The target is the addiction module toxin RelE from Bacillota.

Target sequence: MSEVLPPNVWFFPDARADLGRLDRSQRVLVLRAIVKIARAPDQVGKPLGHLAGLNLAGFRSVYVDRKRIRIVWKVAETGVVQVAVIAAVAEREGLVVYRTAAQRREAIDAWIQKRIESSG

Starting nanobody, numbered sequentially along the chain rather than by an antibody scheme: QVQLQESGGGLVQAGGSLRLSCAASGSISSINFAGWYRQAPGKQREFVAISSRTSATYAGSVKGRFTISRDNAKNTVYLQMNSLEPEDTAVYYCNVDINYRDYWGQGTQVTVSA

Computed backbone of the complex, before any changes:
């Protein structure tokens, strides 16, 4: 069934594509977890810092589907509300999702800034 | 419904220039912000440039060589690509935000020969 996402959840475009690579049951579990993340973006999951040479400061993660899937998001402040910016979603395979999020970091930061600037 | 159409790709020698266009059509009020991304074979899609109405940000690898611009009257986003290098070879995609929804084009191939 379709899930209505909270307005303080933003999907980085590549992270939306990540969802499309999951099967339907996995997407439902991920979307339910994202609703929970949105209630307290800076409290849910675990904070990431520097991990295996990757700079993930400001990012957080949780597992879903019996730890088979990892969600990585960045907490952004709009001045009005905290936003959970979904950065990467993938089946667990070592550090792959963390490397993906780190590789997307520059784009995510720029994208967040442009989206905030475009909010009127 | 919004559709995006990229154009302007092709084959060019290193050092050359191309201008990519991304025309948005359909029920459109205005483009809030827009960006260009690229994907080379076997690599993840990477950010190239993103522009709001007031500023632009570029990936480090293209800064100083590429310029993103827009023509709001035509609902078109451009990427001027100068001093092209073989490592710029990729499929280039535009991505635009209209009413907090993002839309992707189908991509245009850019090939830079040595």
């Amino acid at each position: 069934m379709s899930e209505v996402l909270p307005p303080n959840v933003w999907f980085f475009p590549d992270a939306r594509a990540d969802l499309g690579r999951l099967d339907r049951s996995q997407r439902v579990l991920v979307l339910r977890a994202i609703v929970k993340i949105a209630r307290a973006p800076d409290q849910v999951g675990k904070p990431l810092g520097h991990l295996a040479g990757l700079n993930l400061a400001g990012f957080r993660s949780v597992y879903v589907d019996r730890k088979r899937i990892r969600i990585v998001w960045k907490v952004a402040e709009t001045g009005v509300v905290q936003v959970a910016v979904i950065a990467a979603v993938a089946e667990r395979e070592g550090l792959v999702v963390y490397r993906t999020a780190a590789q997307r970091r520059e784009a995510i930061d720029a994208w967040i800034q442009k989206r905030i600037e475009s909010s009127g | 419904q919004v559709q995006l159409q990229e154009s302007g790709g092709g084959l060019v020698q290193a050092g050359g220039s191309l201008r990519l266009s991304c025309a948005a059509s359909g029920s459109i009020s205005s483009i809030n912000f827009a960006g260009w991304y690229r994907q080379a074979p076997g690599k993840q899609r990477e950010f190239v440039a993103i522009s709001s109405r007031t500023s632009a940000t570029y990936a480090g690898s293209v800064k100083g060589r590429f310029t993103i611009s827009r023509d709001n009257a035509k609902n078109t986003v451009y990427l001027q690509m100068n001093s092209l290098e073989p490592e710029d070879t990729a499929v280039y995609y535009c991505n635009v935000d209209i009413n907090y929804r993002d839309y992707w084009g189908q991509g245009t191939q850019v090939t830079v020969s040595a």

Every structure and binding outcome here is a computed prediction, with no affinity measurement behind it.

Round 1 mutates S to D at position 51 of the binder, in CDR2, where the serine only grazes the target's K114. After this mutation, the binder is predicted to bind more loosely. The model cannot place it reliably on the target. An acid near a lysine might seem attractive, but so marginal a position may not let the charges pair. The starting design remains the parent sequence.

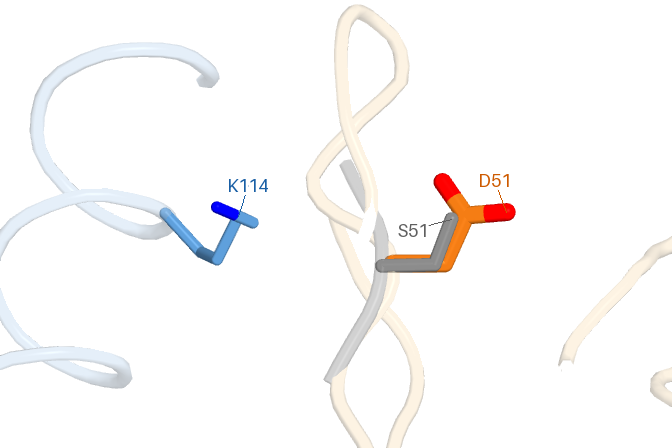
S to D at position 51, overlaid on the parent's pose near K114, with the old side chain gray, the new one orange and target residues blue. Throughout, dashed lines are the polar contacts of just the one model drawn; some don't hold up in repeat predictions, and the text doesn't count them.

Round 2 makes two CDR2 mutations, I to F at position 50 and S to K at position 52. I50 rests against the target's A110, W111 and K114, while S52 lies against K114 and hydrogen-bonds to E117. The variant is expected to bind less strongly than the parent sequence. Its pose is uncertain. The ring may crowd the helix, or the new lysine may repel K114, and this pair cannot separate the two effects.

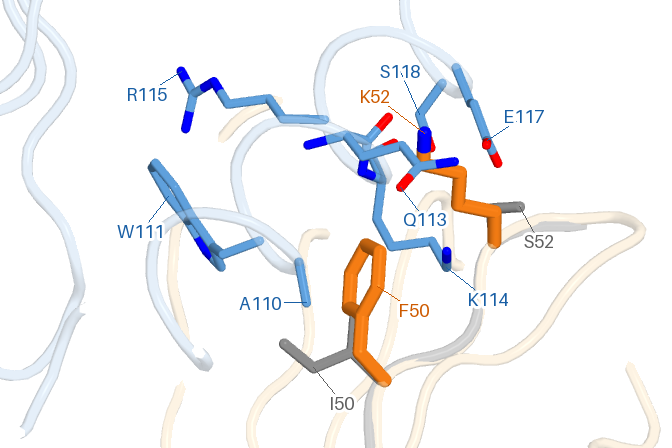
I to F at position 50 and S to K at position 52, overlaid on the parent's pose beside A110, W111, K114 and E117.

Round 3 changes S to T at position 55, a CDR2 residue that hydrogen-bonds to the target's K114 and E117. Against the target, the variant is predicted to perform worse than the parent sequence. No dependable binding arrangement emerges. Threonine keeps the hydroxyl, so its extra methyl may disturb the loop or turn that hydroxyl away from its partners.

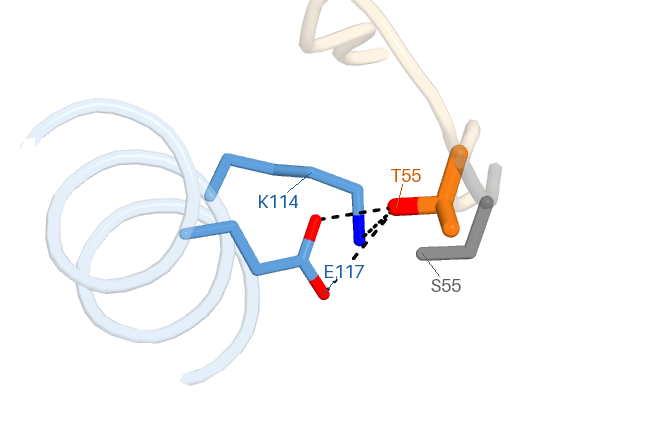
S to T at position 55, with the target's K114 and E117.

Round 4 combines R to S at position 53 in CDR2 with Y to G at position 100 in CDR3. R53 has no lasting target contact, and Y100 hydrogen-bonds to the target's S119. The computed binding outlook is negative. The model does not settle on a complex. Glycine removes the hydrogen-bonding side chain and may loosen CDR3, though losing R53 could also matter indirectly.

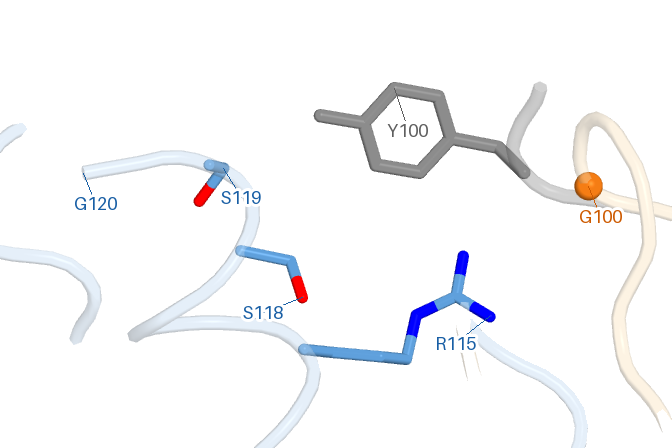
Y to G at position 100, with the target's R115, S118, S119 and G120.

Round 5 tries S to L at position 52 and T to V at position 54. Both original CDR2 residues hydrogen-bond to the target's E117, and S52 also touches K114. After these mutations, the binder is expected to bind more loosely. Its placement becomes unreliable. Neither new side chain can donate a hydrogen bond, so together they plausibly leave the glutamate short of polar partners.

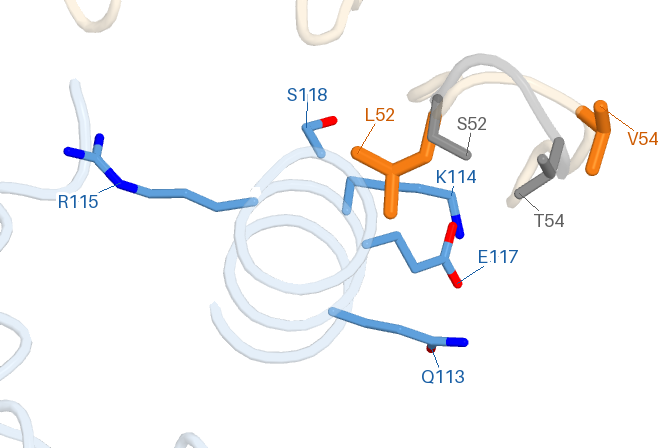
S to L at position 52 and T to V at position 54, overlaid on the parent's pose near K114, E117 and S118.

Round 6 mutates A to S at position 59, at the end of CDR2, where alanine just brushes the target's E106. The variant is predicted to bind less strongly. It has no well-defined pose, and the parent's contacts do not explain why one added hydroxyl should matter.

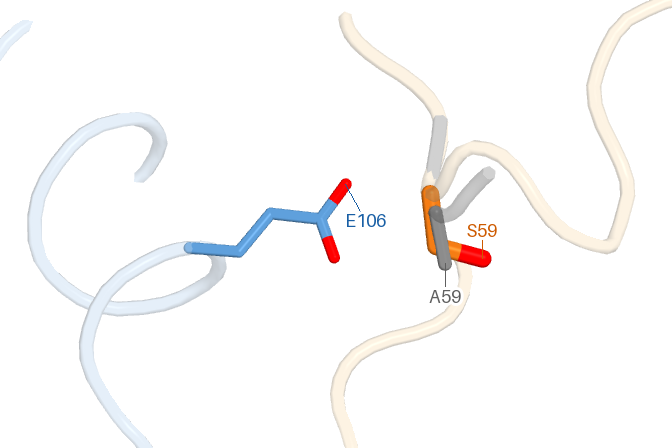
A to S at position 59, with the target's E106.

Round 7 pairs D to E at position 97 with Y to R at position 100, both in CDR3. D97 forms a salt bridge with the target's R115, and Y100 hydrogen-bonds to S119. The variant is expected to perform worse than the parent sequence, which is still the starting design. The docking is uncertain. Glutamate keeps the charge but may overshoot the salt bridge, while arginine adds positive charge near R115. Either could be responsible.

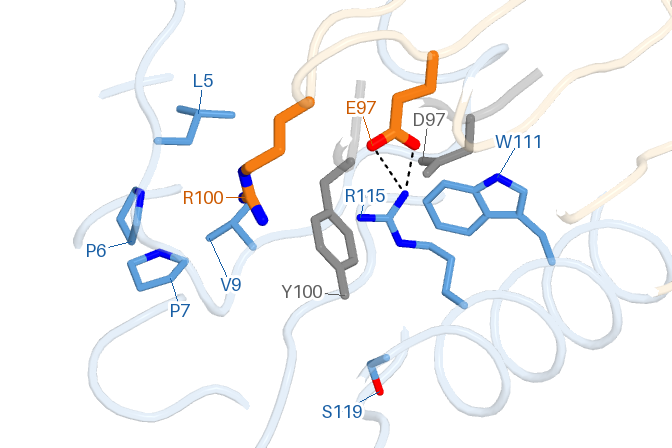
D to E at position 97 and Y to R at position 100, with the target's W111, R115 and S119.

Round 8 again uses Y to R at position 100, now with D to N at position 102 in CDR3. Y100 hydrogen-bonds to the target's S119, while D102 sits against P13 and forms a salt bridge with R16. The predicted binding outlook is strongly positive, and both mutations enter the parent sequence.

R100 makes no persistent contact, and N102 keeps the contact with P13 but gives up the salt bridge. These contacts do not explain the large gain, and neither mutation is tested alone. Since R100 is acceptable here, the longer acid at position 97 becomes the likelier suspect in round 7, although R100 might instead depend on N102.

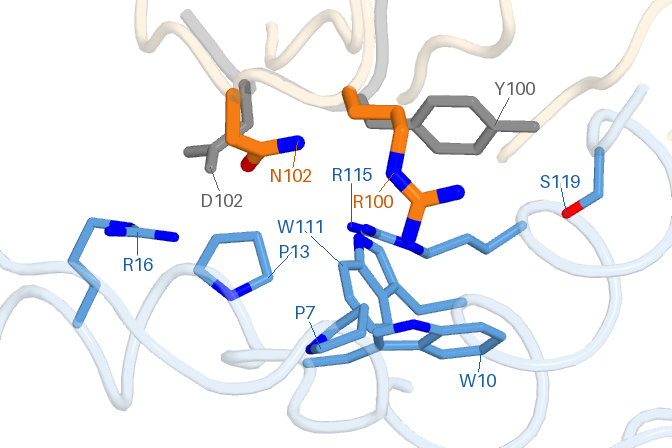
Y to R at position 100 and D to N at position 102, with the target's P13, R16, R115 and S119.

Round 9 returns to CDR2 with S to W at position 55, replacing the serine that hydrogen-bonds to the target's K114 and E117. After this mutation, the binder is predicted to bind much more loosely than the new parent sequence. The model finds no convincing placement. Tryptophan removes the hydroxyl and adds considerable bulk. Taken with the threonine result, this suggests a site with little room beyond serine.

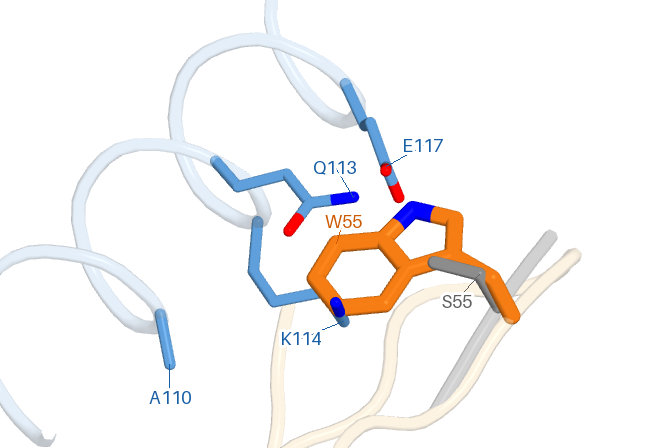
S to W at position 55, overlaid on the parent's pose near A110, Q113, K114 and E117.

Round 10 changes R to I at position 101, a CDR3 residue with no consistent target contact. The variant is expected to bind less strongly. I101 does not engage the target either, and the binder's S52 gains a packing contact with the target's E117. The contacts leave the decline unexplained, though exchanging a charged side chain for a hydrophobic one could alter the loop's shape. R101 stays.

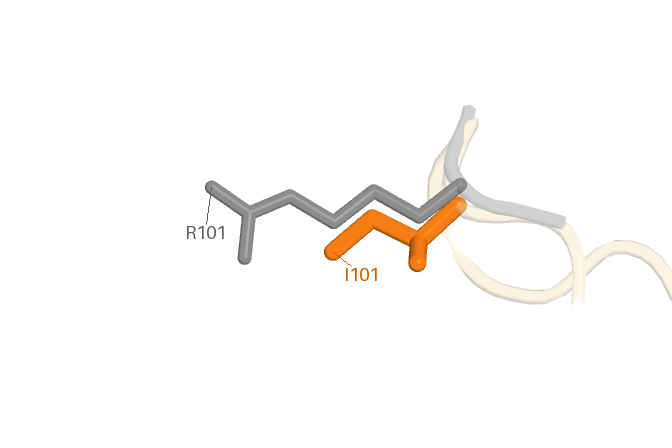
R to I at position 101, with no target residue close enough to be drawn.

Round 11 mutates F to I at position 33 in CDR1, where the phenylalanine lies against the target's W111, K114 and R115. Against the target, the variant is predicted to perform better than the parent sequence, and I33 is carried forward.

Isoleucine touches the same residues. Elsewhere, the binder's I50 gains contact with the target's A107 and its W104 with D14, while its F47 and I50 both lose contact with A110. The smaller, branched side chain may fit better against the tryptophan ring and the hydrocarbon stems of lysine and arginine, letting the binder shift along the helix.

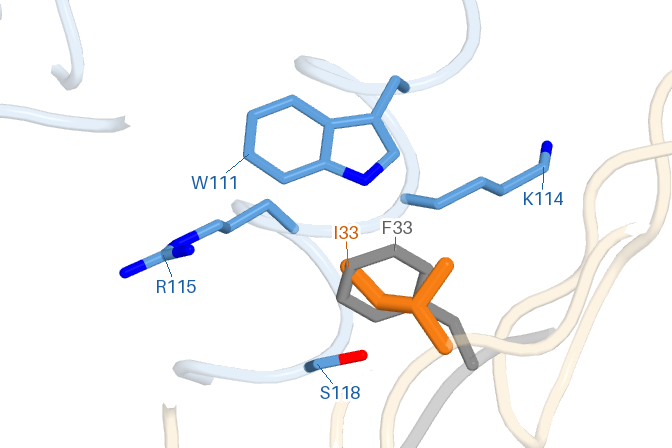
F to I at position 33, with the target's W111, K114, R115 and S118.

Round 12 tries S to D at position 52 in CDR2. This serine now nestles against the target's K114 and E117 and hydrogen-bonds to the latter. The modelled binding outlook is strongly negative. No trustworthy pose results. Aspartate probably replaces a hydrogen bond with repulsion from E117, whatever attraction K114 offers. The lysine and leucine variants, though each carries a second mutation, also fit a preference for a small, neutral donor here.

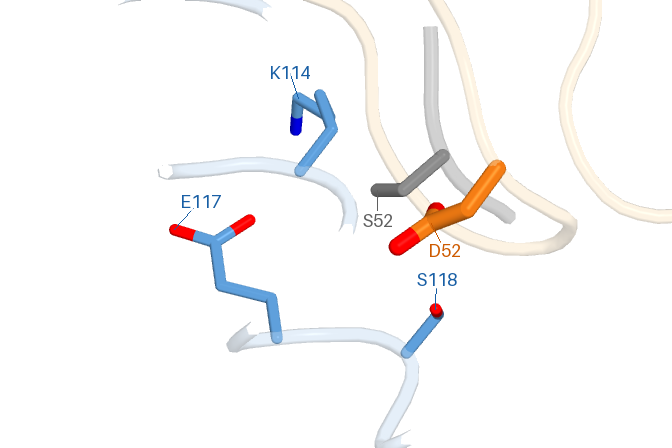
S to D at position 52, with the target's K114, E117 and S118.

Round 13 changes I to Y at position 50 in CDR2, where isoleucine contacts the target's A107, W111 and K114. After this mutation, the binder is expected to bind more loosely.

Y50 keeps W111 and reaches A110 but loses A107 and K114. The binder's F47 regains the target's A110, and its D97 trades the salt bridge with R115 for a hydrogen bond to W111. A hydrogen bond from the binder's framework Q44 to the target's T100 also disappears. The ring appears to displace the binder, consistent with the phenylalanine variant in round 2. I50 stays.

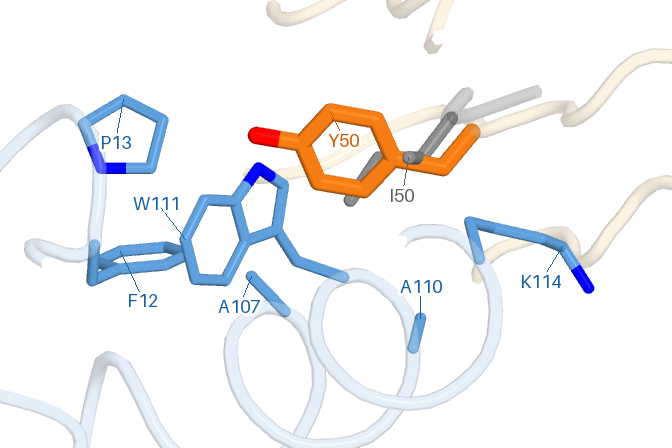
I to Y at position 50, with the target's A107, A110, W111 and K114.

Round 14 combines I to V at position 33 with I to T at position 50. Both isoleucines press against the target's W111 and K114, with I33 also reaching R115 and I50 reaching A107. The variant is predicted to bind far less strongly. Its position on the target is unresolved. Shrinking both side chains and making one polar plausibly leaves the hydrophobic patch underfilled, but their individual costs are unknown.

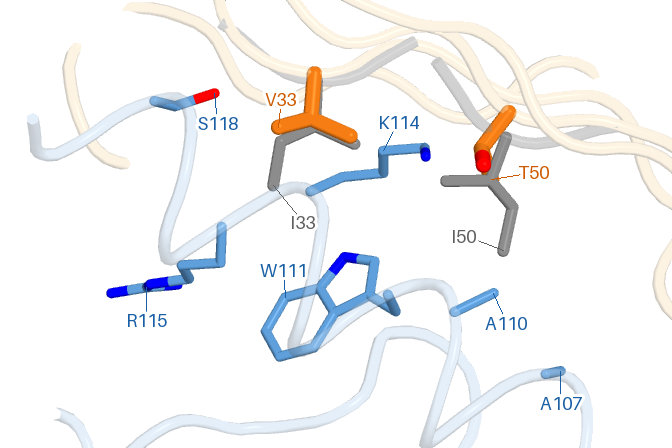
I to V at position 33 and I to T at position 50, overlaid on the parent's pose beside A107, W111, K114 and R115.

Round 15 makes I to W at position 33 and D to W at position 97. I33 contacts the target's W111, K114 and R115, and D97 forms the salt bridge with R115. The variant is expected to perform far worse than the parent sequence. The model gives no credible complex. Two large rings may crowd the same stretch of helix, and R115 loses its acidic partner, so the decline cannot be assigned to either mutation.

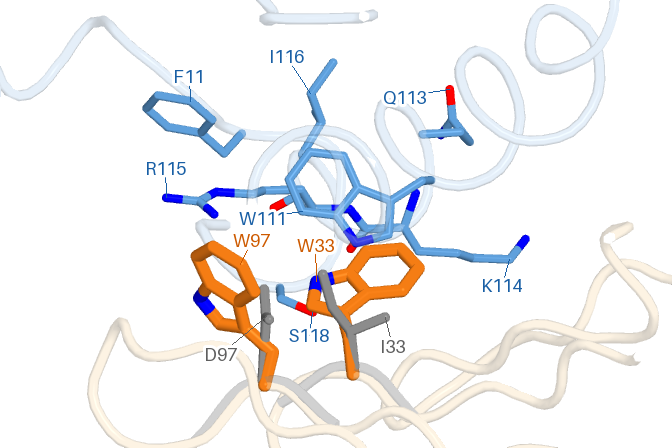
I to W at position 33 and D to W at position 97, overlaid on the parent's pose near W111, K114 and R115.

Round 16 mutates T to E at position 57 in CDR2. The threonine rests on the target's A110 and hydrogen-bonds to K114. The computed binding outlook is strongly negative. The binder no longer docks with any certainty. Glutamate could in principle pair with the lysine, but it may be too long and too highly charged for the close fit against A110.

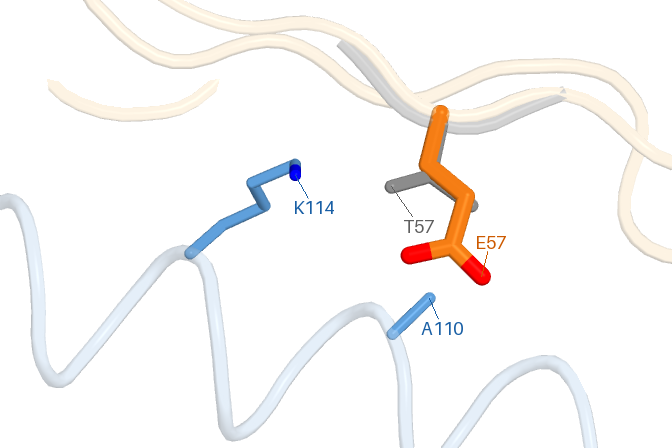
T to E at position 57, overlaid on the parent's pose beside A110 and K114.

Round 17 pairs A to V at position 56 with T to I at position 57, both in CDR2. A56 skims the target's K114, while T57 touches A110 and hydrogen-bonds to K114. After these mutations, the binder is predicted to bind much more loosely.

V56 still makes only marginal contact with K114. I57 lies against A110 and K114, but the hydrogen bond is gone. Together with round 16, this suggests that position 57 needs both compactness and a hydroxyl, although valine may share the cost. The parent sequence is unchanged.

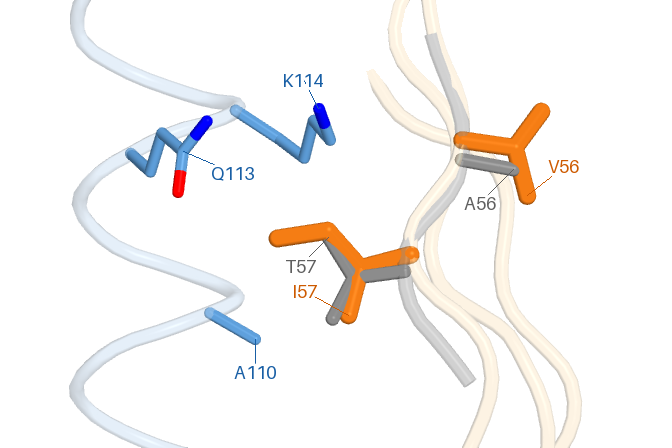
A to V at position 56 and T to I at position 57, with the target's A110, Q113 and K114.

The best design is the round 11 variant, carrying F to I at position 33, Y to R at position 100 and D to N at position 102. It is predicted to bind far better than the starting design, with a confidently modelled interface.

Final sequence: QVQLQESGGGLVQAGGSLRLSCAASGSISSINIAGWYRQAPGKQREFVAISSRTSATYAGSVKGRFTISRDNAKNTVYLQMNSLEPEDTAVYYCNVDINRRNYWGQGTQVTVSA

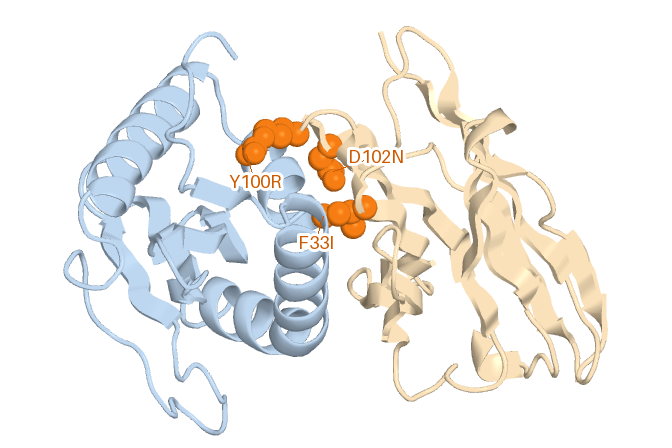
The whole final complex, with the target pale blue, the binder pale orange and the side chains that differ from the start shown as orange spheres.

The predictions favor a binder that covers the target's helical face from E106 to S118 with medium-sized hydrophobic side chains and small polar ones. Isoleucines at binder positions 33 and 50 fit against the target's W111 and K114, with framework F47 against E106 and A107. The binder's S52, T54, S55 and T57 supply hydroxyls to the target's K114 and E117, and its short acid D97 pairs with R115.

Around this core, the binder's N95, N102 and W104 meet the target's P13. Its R45 forms a salt bridge with D14, its Q44 hydrogen-bonds to T100, and its N32 makes a backbone hydrogen bond to S118. R100 and N102 are favored as a pair, even though R100 sits near the like charge of the target's R115. Keeping R101 and A59 is also favored, for reasons the contacts do not reveal.

The predictions disfavor aromatic rings at binder positions 33 and 50, shrinking both isoleucines together, and enlarging the CDR2 hydroxyl residues or making them hydrophobic. They also disfavor acids at positions 51, 52 and 57, where the nearby target lysine appears better served by small, neutral side chains.